Designing a nanobody against an SseB N-terminal domain protein

A proline sits just past a glycine and an aspartate in a loop of the target, offering its rigid ring as a small nonpolar surface. The target is an SseB protein N-terminal domain-containing protein from Microbacteriaceae, possibly a single domain of it, and the binder is a 112-residue nanobody. Every structure and every effect on binding here is a computational judgement from a modelled interface, not a measurement.

Target sequence: MARPAPAFPKTYANRPLRTALEAFAAHPDESTLEAMLDAMTRGGLVIDLTGTTDAGDPQARTILSTDGRQILPLFTSVTELRAAVPPAARKAVRATILPAPIALRLVEGGDIVAVQFDAGSIAQIVTRPFVDRALARLSPDGE

Starting nanobody: EVQLVESGGGLVQAGGSLRLSCVASGITYSLFAMAWYRQPPGNERDWVATIFKRLTYLADSVKGRFTVSRDNAKNTLYLQMNSLEPEDTATYYCWDMLDDIWGQGTLVTVSS

This is the structural model for those sequences.
């Protein structure tokens, strides 16, 4: 019996990345950093599309840093996205799950200086140079 | 009430090319977050490509041979398949990720 469904069903959770985020948060060092950068580019990531109109081009929500530059929130699961949203706003949440390389490349639009993973729990900031370093691991010849 | 209909499948010799189409009827904004999947005979569906707005990403097995594109004026998503191999034999599906709607599929058979 073949297992049905898309690669990223609504119940999808990027457990390898979540584990790497937790390890880095507990013991930040070169080894946990490298593991997190490697895990960031694999599987899927949840994108917050809340506020996209029916007729509109979908827009990933960003938040502003204190200096007015943009931060892109990304999530390891829909559960984590919902945890970052006040209960009153949860019914309006719209999301999709993209392959991690596509989700990370969203930093190439606008003036985005960092991503923030799982803002409702770990809330791990990864600055643009480290995002770029993670993406560089996906060279044309390999993963 | 979006409906997706794939077409363009058929029998082709190895090394050949095919262009698949996925025509959407109904709401057009759904084409911004689309994917191609394929199901080889007797196997699970495998991811082939994703398009989100202007960004595309292809599975390693098809990089350099396949291209995904979208024509919003025609409400059509395309999969251009070049240098086809017998391992590409599958039923190909398009998927509207925002509305969670799948097409019925189009069969591609690549003979050696």
């Amino acid at each position: 019996m073949a297992r049905p469904a898309p690669a990223f069903p609504k119940t999808y959770a990027n457990r390898p990345l979540r584990t790497a985020l937790e390890a880095f948060a507990a013991h930040p060092d070169e080894s946990t950093l490298e593991a997190m950068l490697d895990a960031m580019t694999r599987g899927g990531l949840v994108i917050d599309l809340t506020g996209t109109t029916d007729a509109g081009d979908p827009q990933a929500r960003t938040i502003l840093s204190t200096d007015g530059r943009q931060i892109l929130p990304l999530f390891t699961s829909v559960t984590e996205l919902r945890a970052a949203v006040p209960p009153a706003a949860r019914k309006a949440v719209r999301a999709t799950i993209l392959p991690a390389p596509i989700a990370l490349r969203l930093v190439e639009g606008g003036d985005i200086v960092a991503v923030q993973f799982d803002a409702g729990s770990i809330a791990q900031i990864v600055t643009r140079p480290f995002v770029d370093r993670a993406l560089a691991r996906l060279s044309p010849d390999g993963e | 009430e979006v409906q997706l209909v794939e077409s363009g499948g058929g029998l082709v010799q190895a090394g050949g090319s095919l262009r698949l189409s996925c025509v959407a009827s109904g709401i057009t904004y759904s084409l911004f977050a689309m994917a191609w999947y394929r199901q080889p005979p007797g196997n699970e569906r495998d991811w082939v490509a994703t398009i989100f707005k202007r960004l595309t990403y292809l599975a390693d097995s098809v990089k350099g041979r396949f291209t995904v594109s979208r024509d919003n004026a025609k409400n059509t998503l395309y999969l251009q398949m070049n240098s086809l191999e017998p391992e590409d034999t599958a039923t190909y599906y398009c998927w509207d990720m925002l509305d969670d709607i799948w097409g019925q599929g189009t069969l591609v058979t690549v003979s050696s």

Numbering runs sequentially along each chain, not by an antibody scheme. That proline is target Pro58, and in the starting model the binder's Phe32, Phe52, Lys53 and Leu98 gather around it. The binder's CDR2 loop also lies against target Leu98, Pro99 and the following helix, while framework residues meet target Pro6 and Ala7. Note that each chain has its own Leu98. The starting design is the first running best.

1. Is it correct to say that the L98V variant outperforms the running best? No, it is predicted to underperform by a wide margin. Binder Leu98, in CDR3, rests against target Pro58, and with valine the complex cannot be modelled with confidence. Valine is still nonpolar but is shorter and branches nearer the backbone, so it may fail to reach the ring.

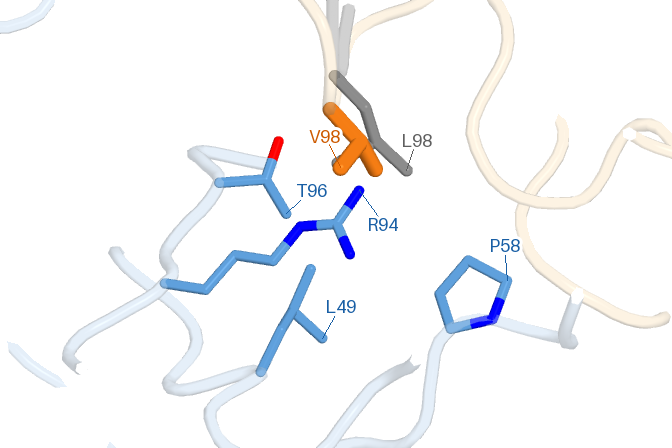
L98V is shown with the old side chain in gray, the new one in orange, and target Leu49, Pro58, Arg94 and Thr96 in blue. The close-ups each come from a single predicted structure, whose polar contacts are dashed; the text goes by what most predictions agree on, which may be fewer bonds.

2. Would F52Q disrupt binding to the target? Yes, predicted binding is severely disrupted. Binder Phe52, in CDR2, lies against target Pro58, Leu98 and Leu106, whereas the variant finds no reliable placement. A flexible, polar amide is probably a poor substitute for an aromatic ring among these nonpolar side chains.

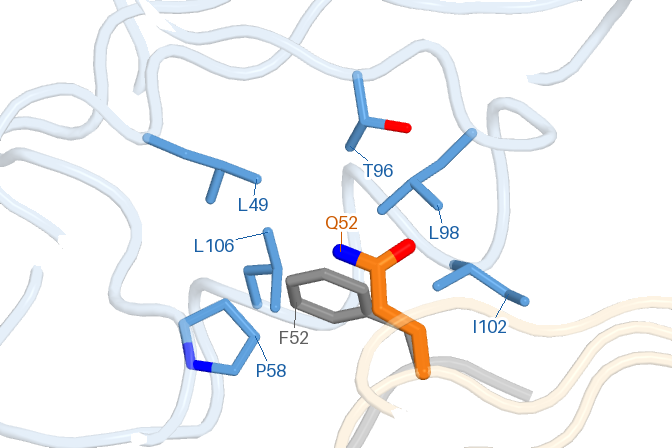
F52Q is overlaid on the earlier design's pose, near target Pro58, Leu98 and Leu106.

3. Is the T50K/Y57D variant affinity-enhancing, affinity-reducing or neutral? It is computed to be strongly affinity-reducing. In CDR2, binder Thr50 touches target Pro99 and Ile102, and binder Tyr57 touches Pro101 and Ile102. The variant's model is too uncertain to show new contacts. Burying charges on this nonpolar patch is likely costly, though neither edit can be blamed alone.

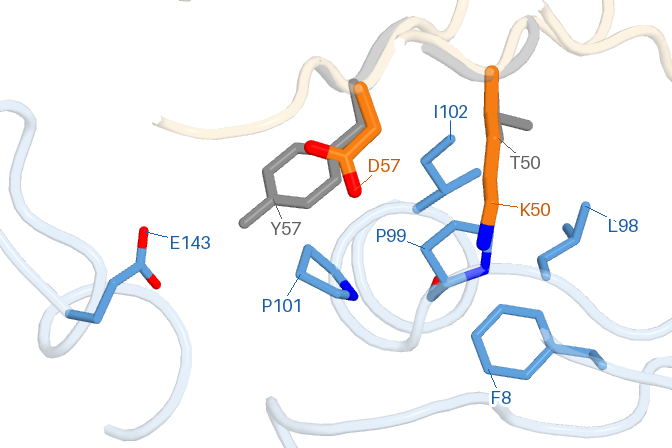
T50K/Y57D is overlaid on the earlier design's pose, near target Pro99, Pro101 and Ile102.

4. After F52Y, does the binder attach better than before? No, it is predicted to attach far less well. Tyrosine adds only a hydroxyl to the ring that meets target Pro58, Leu98 and Leu106, yet no dependable binding arrangement emerges. Together with the glutamine result, this suggests a snug site with no room or partner for a polar group.

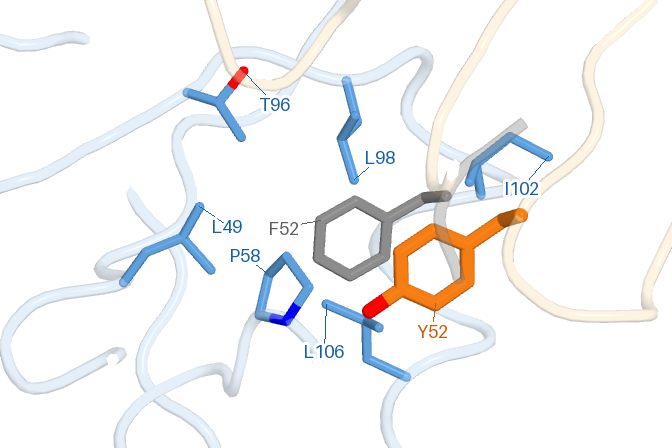
F52Y is shown among target Pro58, Leu98, Ile102 and Leu106.

5. Is there any binding benefit from L98T? None; it is a large predicted liability. The leucine that meets target Pro58 is gone, and the binder's position becomes uncertain. Threonine is shaped much like valine and is more polar, so the same lack of reach may apply.

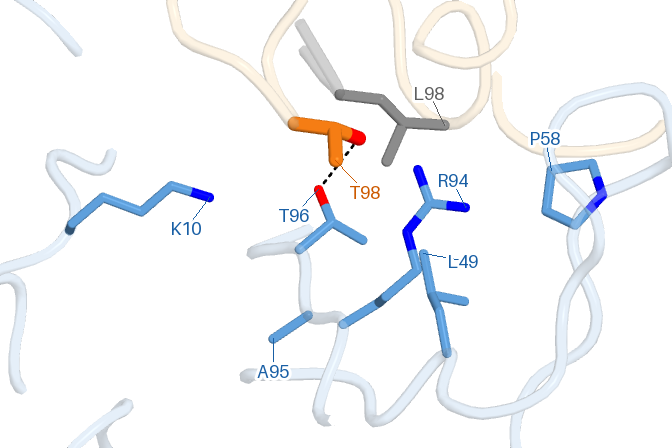
L98T is shown with target Leu49, Pro58, Arg94 and Thr96.

6. After D99R, does binding go down? No, predicted binding goes up instead. Binder Asp99, in CDR3, only grazes target Arg94, while the longer arginine hydrogen-bonds to the backbone of target Asp54. Binder Asp100 also gains a salt bridge with target Arg3. A positive hydrogen-bond donor plausibly suits this aspartate-bearing target loop. D99R is carried forward in the running best.

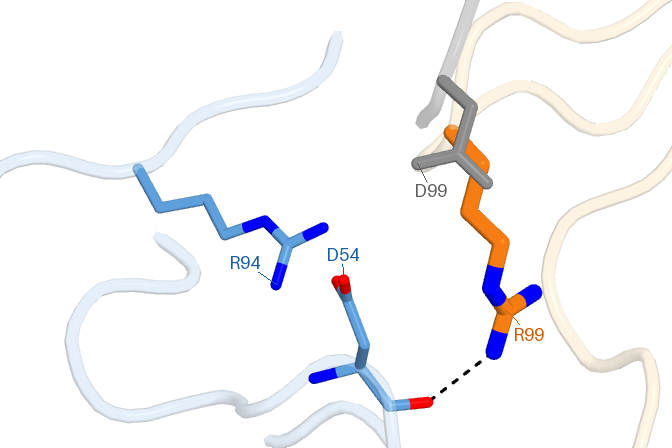
D99R is shown with target Asp54 and Arg94.

7. Is it correct to say that F32E/T50Y outperforms the running best? Yes, it is predicted to do so. Binder Tyr50 lies on target Leu98 and Pro99, where threonine met Pro99 and Ile102. In CDR1, binder Glu32 keeps the phenylalanine's contacts with target Asp57 and Pro58, although it brings a negative charge close to that aspartate. Elsewhere, binder Trp47 and Met97 recover their starting contacts with target Pro99 and Leu98, and binder Arg99 adds a hydrogen bond to the backbone of target Gly56. Aromatic packing may outweigh the repulsion, but the edits are not tested separately. Both are carried forward.

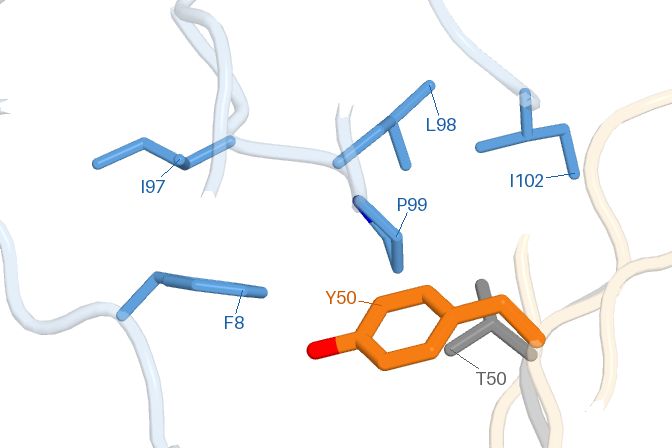
T50Y is shown with target Phe8, Leu98, Pro99 and Ile102.

8. Would T28W disrupt binding? Yes, modelled binding weakens. Binder Thr28, in CDR1, has no lasting contact with the target, and tryptophan reaches target Ala55. The contacts do not explain the decline, but they show that an added contact need not improve a design.

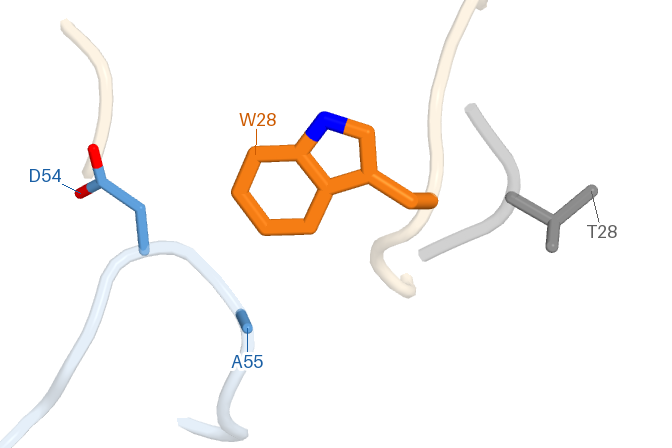
T28W is shown beside target Asp54 and Ala55.

9. Does R54K/W95F enhance affinity, reduce it or leave it unchanged? It reduces predicted affinity. Binder Arg54, in CDR2, only brushes target Glu108 and Gly109, while binder Trp95, in CDR3, rests on target Pro6. Neither replacement keeps a consistent contact. The tryptophan looks like the greater loss, though this variant alone cannot establish that.

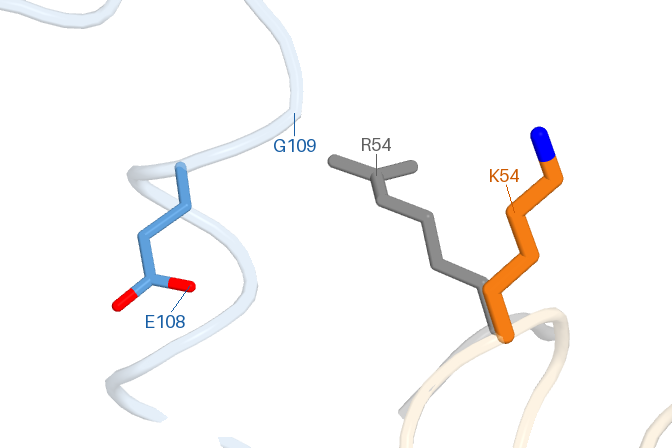
R54K is shown with target Glu108 and Gly109.

10. After K53G, does the binder attach better? No, it is expected to attach much less well. Binder Lys53, in CDR2, both leans on target Pro58 and hydrogen-bonds to its backbone. With glycine there is no trustworthy model of the complex. Removing the side chain forfeits its interactions and may also loosen CDR2 beside binder Phe52.

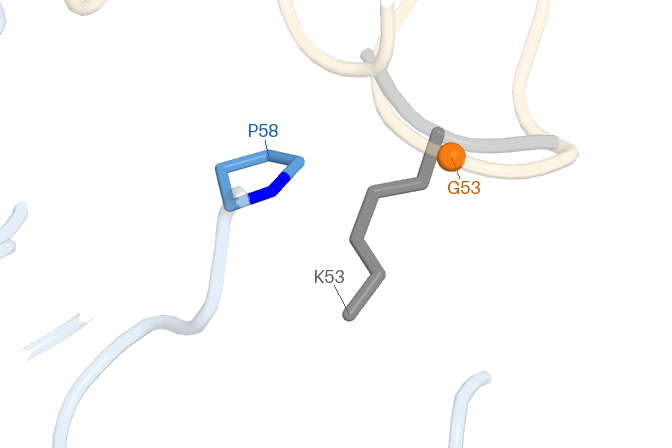
K53G is shown with target Pro58.

11. Does R54Q/L98G bring any binding benefit? None; the prediction makes it a serious liability. In the running best, binder Leu98 touches target Pro58 and makes a backbone hydrogen bond to target Arg94, while binder Arg54 is marginal to the interface. The variant cannot be placed reliably. The earlier edits at binder position 98 make the lost leucine the likelier cause, without clearing R54Q.

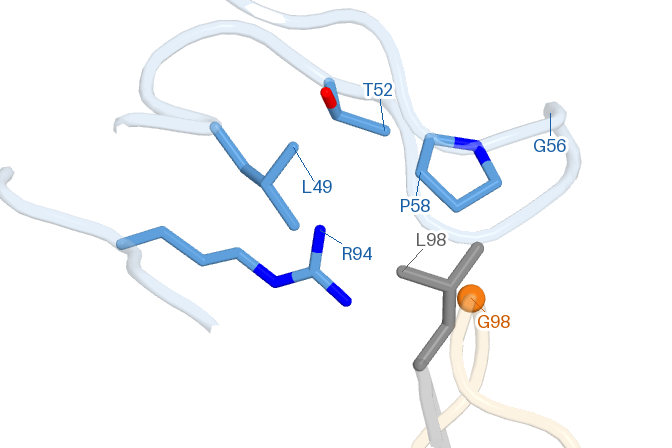
L98G is shown with target Leu49, Gly56, Pro58 and Arg94.

12. After W95F alone, does binding go down? Yes, predicted binding goes down. The smaller ring loses the tryptophan's contact with target Pro6, and a new contact between binder Lys63 and target Gly142 does not make up for it. This edit therefore hurts even without R54K, probably because reaching the proline takes tryptophan's double ring.

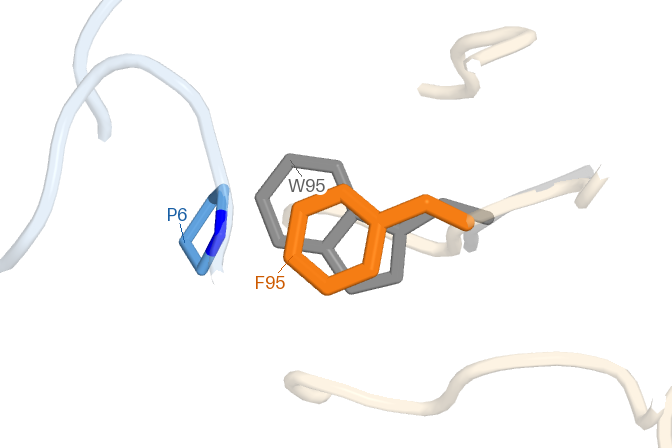
W95F is shown with target Pro6.

13. Is it fair to say that L98N outperforms the running best? No, it falls far behind in the prediction. Where leucine meets target Pro58 and bonds through its backbone to Arg94, asparagine leaves the binding arrangement unresolved. The two side chains have similar outlines, so this position seems to need nonpolar character as well as reach.

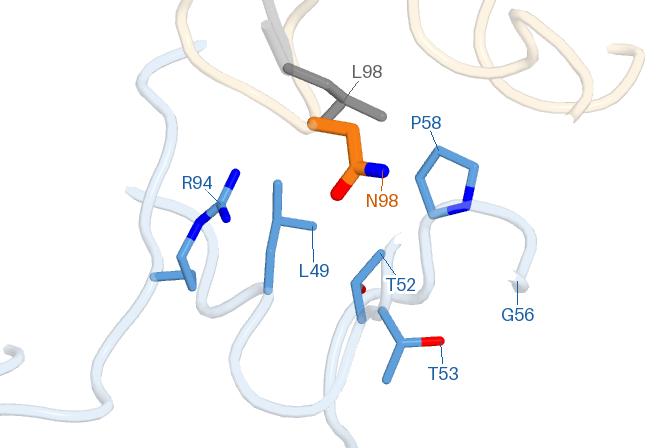
L98N is shown with target Leu49, Thr52, Pro58 and Arg94.

14. Would W95L disrupt binding? Yes, computed binding is weaker. Like phenylalanine, leucine fails to hold the contact with target Pro6, although binder Thr56 regains a backbone hydrogen bond to target Arg105. Being hydrophobic is apparently not enough here, and the breadth of the tryptophan ring seems to matter.

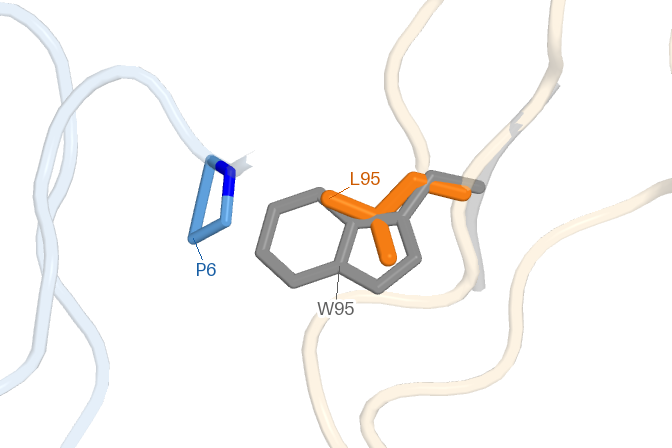
W95L is shown with target Pro6.

15. Does Y57I count as affinity-enhancing, affinity-reducing or neutral? It is predicted to be affinity-enhancing. In the running best, binder Tyr57 lies against target Pro99, Pro101 and Ile102, and isoleucine touches the same three. The contacts alone do not explain the gain, but a compact aliphatic side chain may fit this nonpolar patch more closely. Y57I is carried forward.

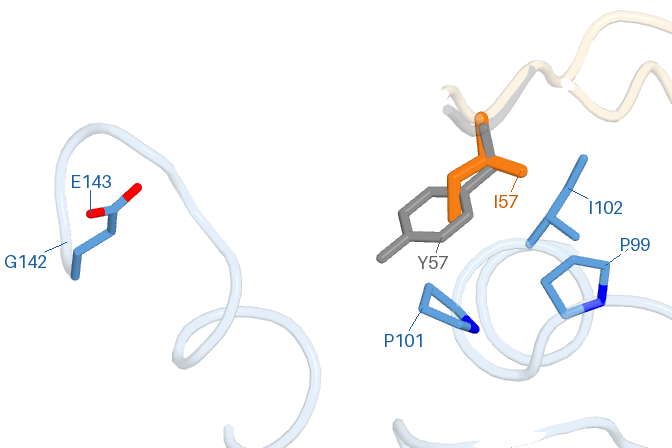
Y57I is shown with target Pro99, Pro101 and Ile102.

16. After L31T, does the binder attach better than before? No, it is modelled as attaching less well. Neither leucine nor threonine at this CDR1 position keeps a contact with the target, so the contacts offer no explanation. The leucine may help shape the binder's own loop.

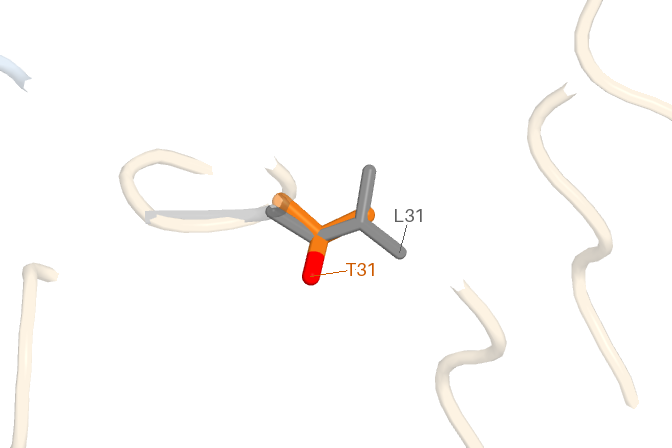
L31T is shown with no target residue close enough to be drawn.

17. Is there any binding benefit from Y29H/A33F? None; it is a major predicted liability. In CDR1, binder Tyr29 rests on target Ala55, and binder Ala33 just reaches target Pro58. The variant yields no convincing complex. A bulky phenylalanine may crowd the residues around the proline, or histidine may pack less well than tyrosine, and the two effects cannot be separated.

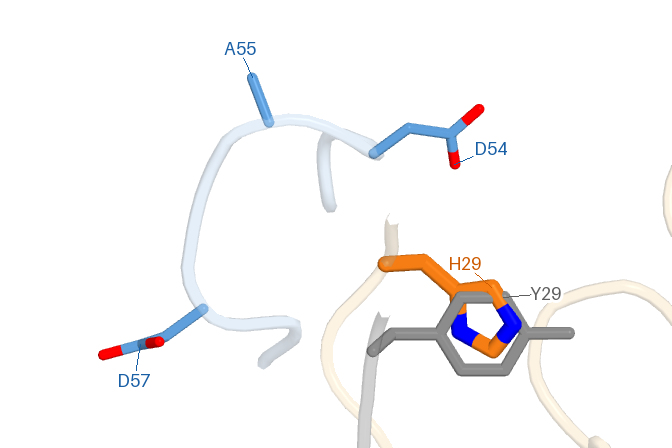
Y29H is shown with target Asp54, Ala55 and Asp57.

18. After S30N/K53G, does binding go down? Yes, predicted binding drops sharply. Binder Ser30, in CDR1, only skims target Asp57, while binder Lys53 hydrogen-bonds to the backbone of target Pro58. The variant's placement is too doubtful to give new contacts. K53G alone causes a large drop in an earlier design, so it could account for this one, leaving the effect of S30N unknown.

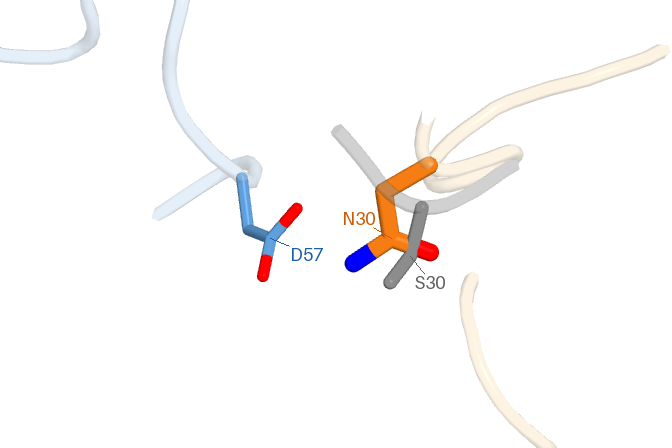
S30N is overlaid on the earlier design's pose, beside target Asp57.

The overall best is variant 15, which carries F32E/T50Y/Y57I/D99R. It is predicted to bind far better than the starting design, and its interface is modelled with confidence.

Final nanobody: EVQLVESGGGLVQAGGSLRLSCVASGITYSLEAMAWYRQPPGNERDWVAYIFKRLTILADSVKGRFTVSRDNAKNTLYLQMNSLEPEDTATYYCWDMLRDIWGQGTLVTVSS

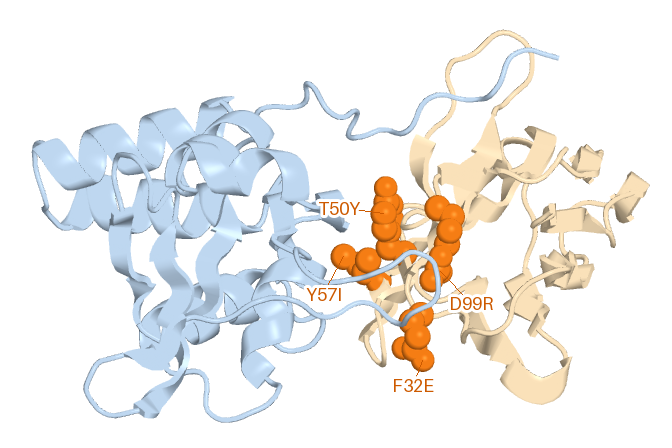
The final complex is shown with the target in pale blue, the binder in pale orange, and the side chains that differ from the start as orange spheres.

What does this target want from a binder? Above all, the predictions favor a close fit around target Pro58. That means a phenylalanine at binder position 52, a lysine at 53 to hydrogen-bond to the proline's backbone, and a leucine at 98 for nonpolar reach. Nearby, they favor arginine over aspartate at binder position 99, where it bonds to the backbone of target Asp54 and Gly56.

Along target Leu98, Pro99 and the helix, the predictions favor largely nonpolar packing, with isoleucine preferred to tyrosine at binder position 57. Binder Tyr50 covers target Phe8, Leu98 and Pro99, though its benefit is seen only together with Glu32. At the target's N-terminal loop, they favor binder Trp95 on Pro6, alongside framework Tyr37 and Trp102, with binder Asp100 paired to target Arg3.

The predictions argue against polar groups at binder position 52, shorter or polar side chains at 98, glycine at 53 and smaller side chains at 95. They also disfavor the charged pair T50K/Y57D and the CDR1 edits T28W, L31T and Y29H/A33F, so even positions with little or no target contact call for care.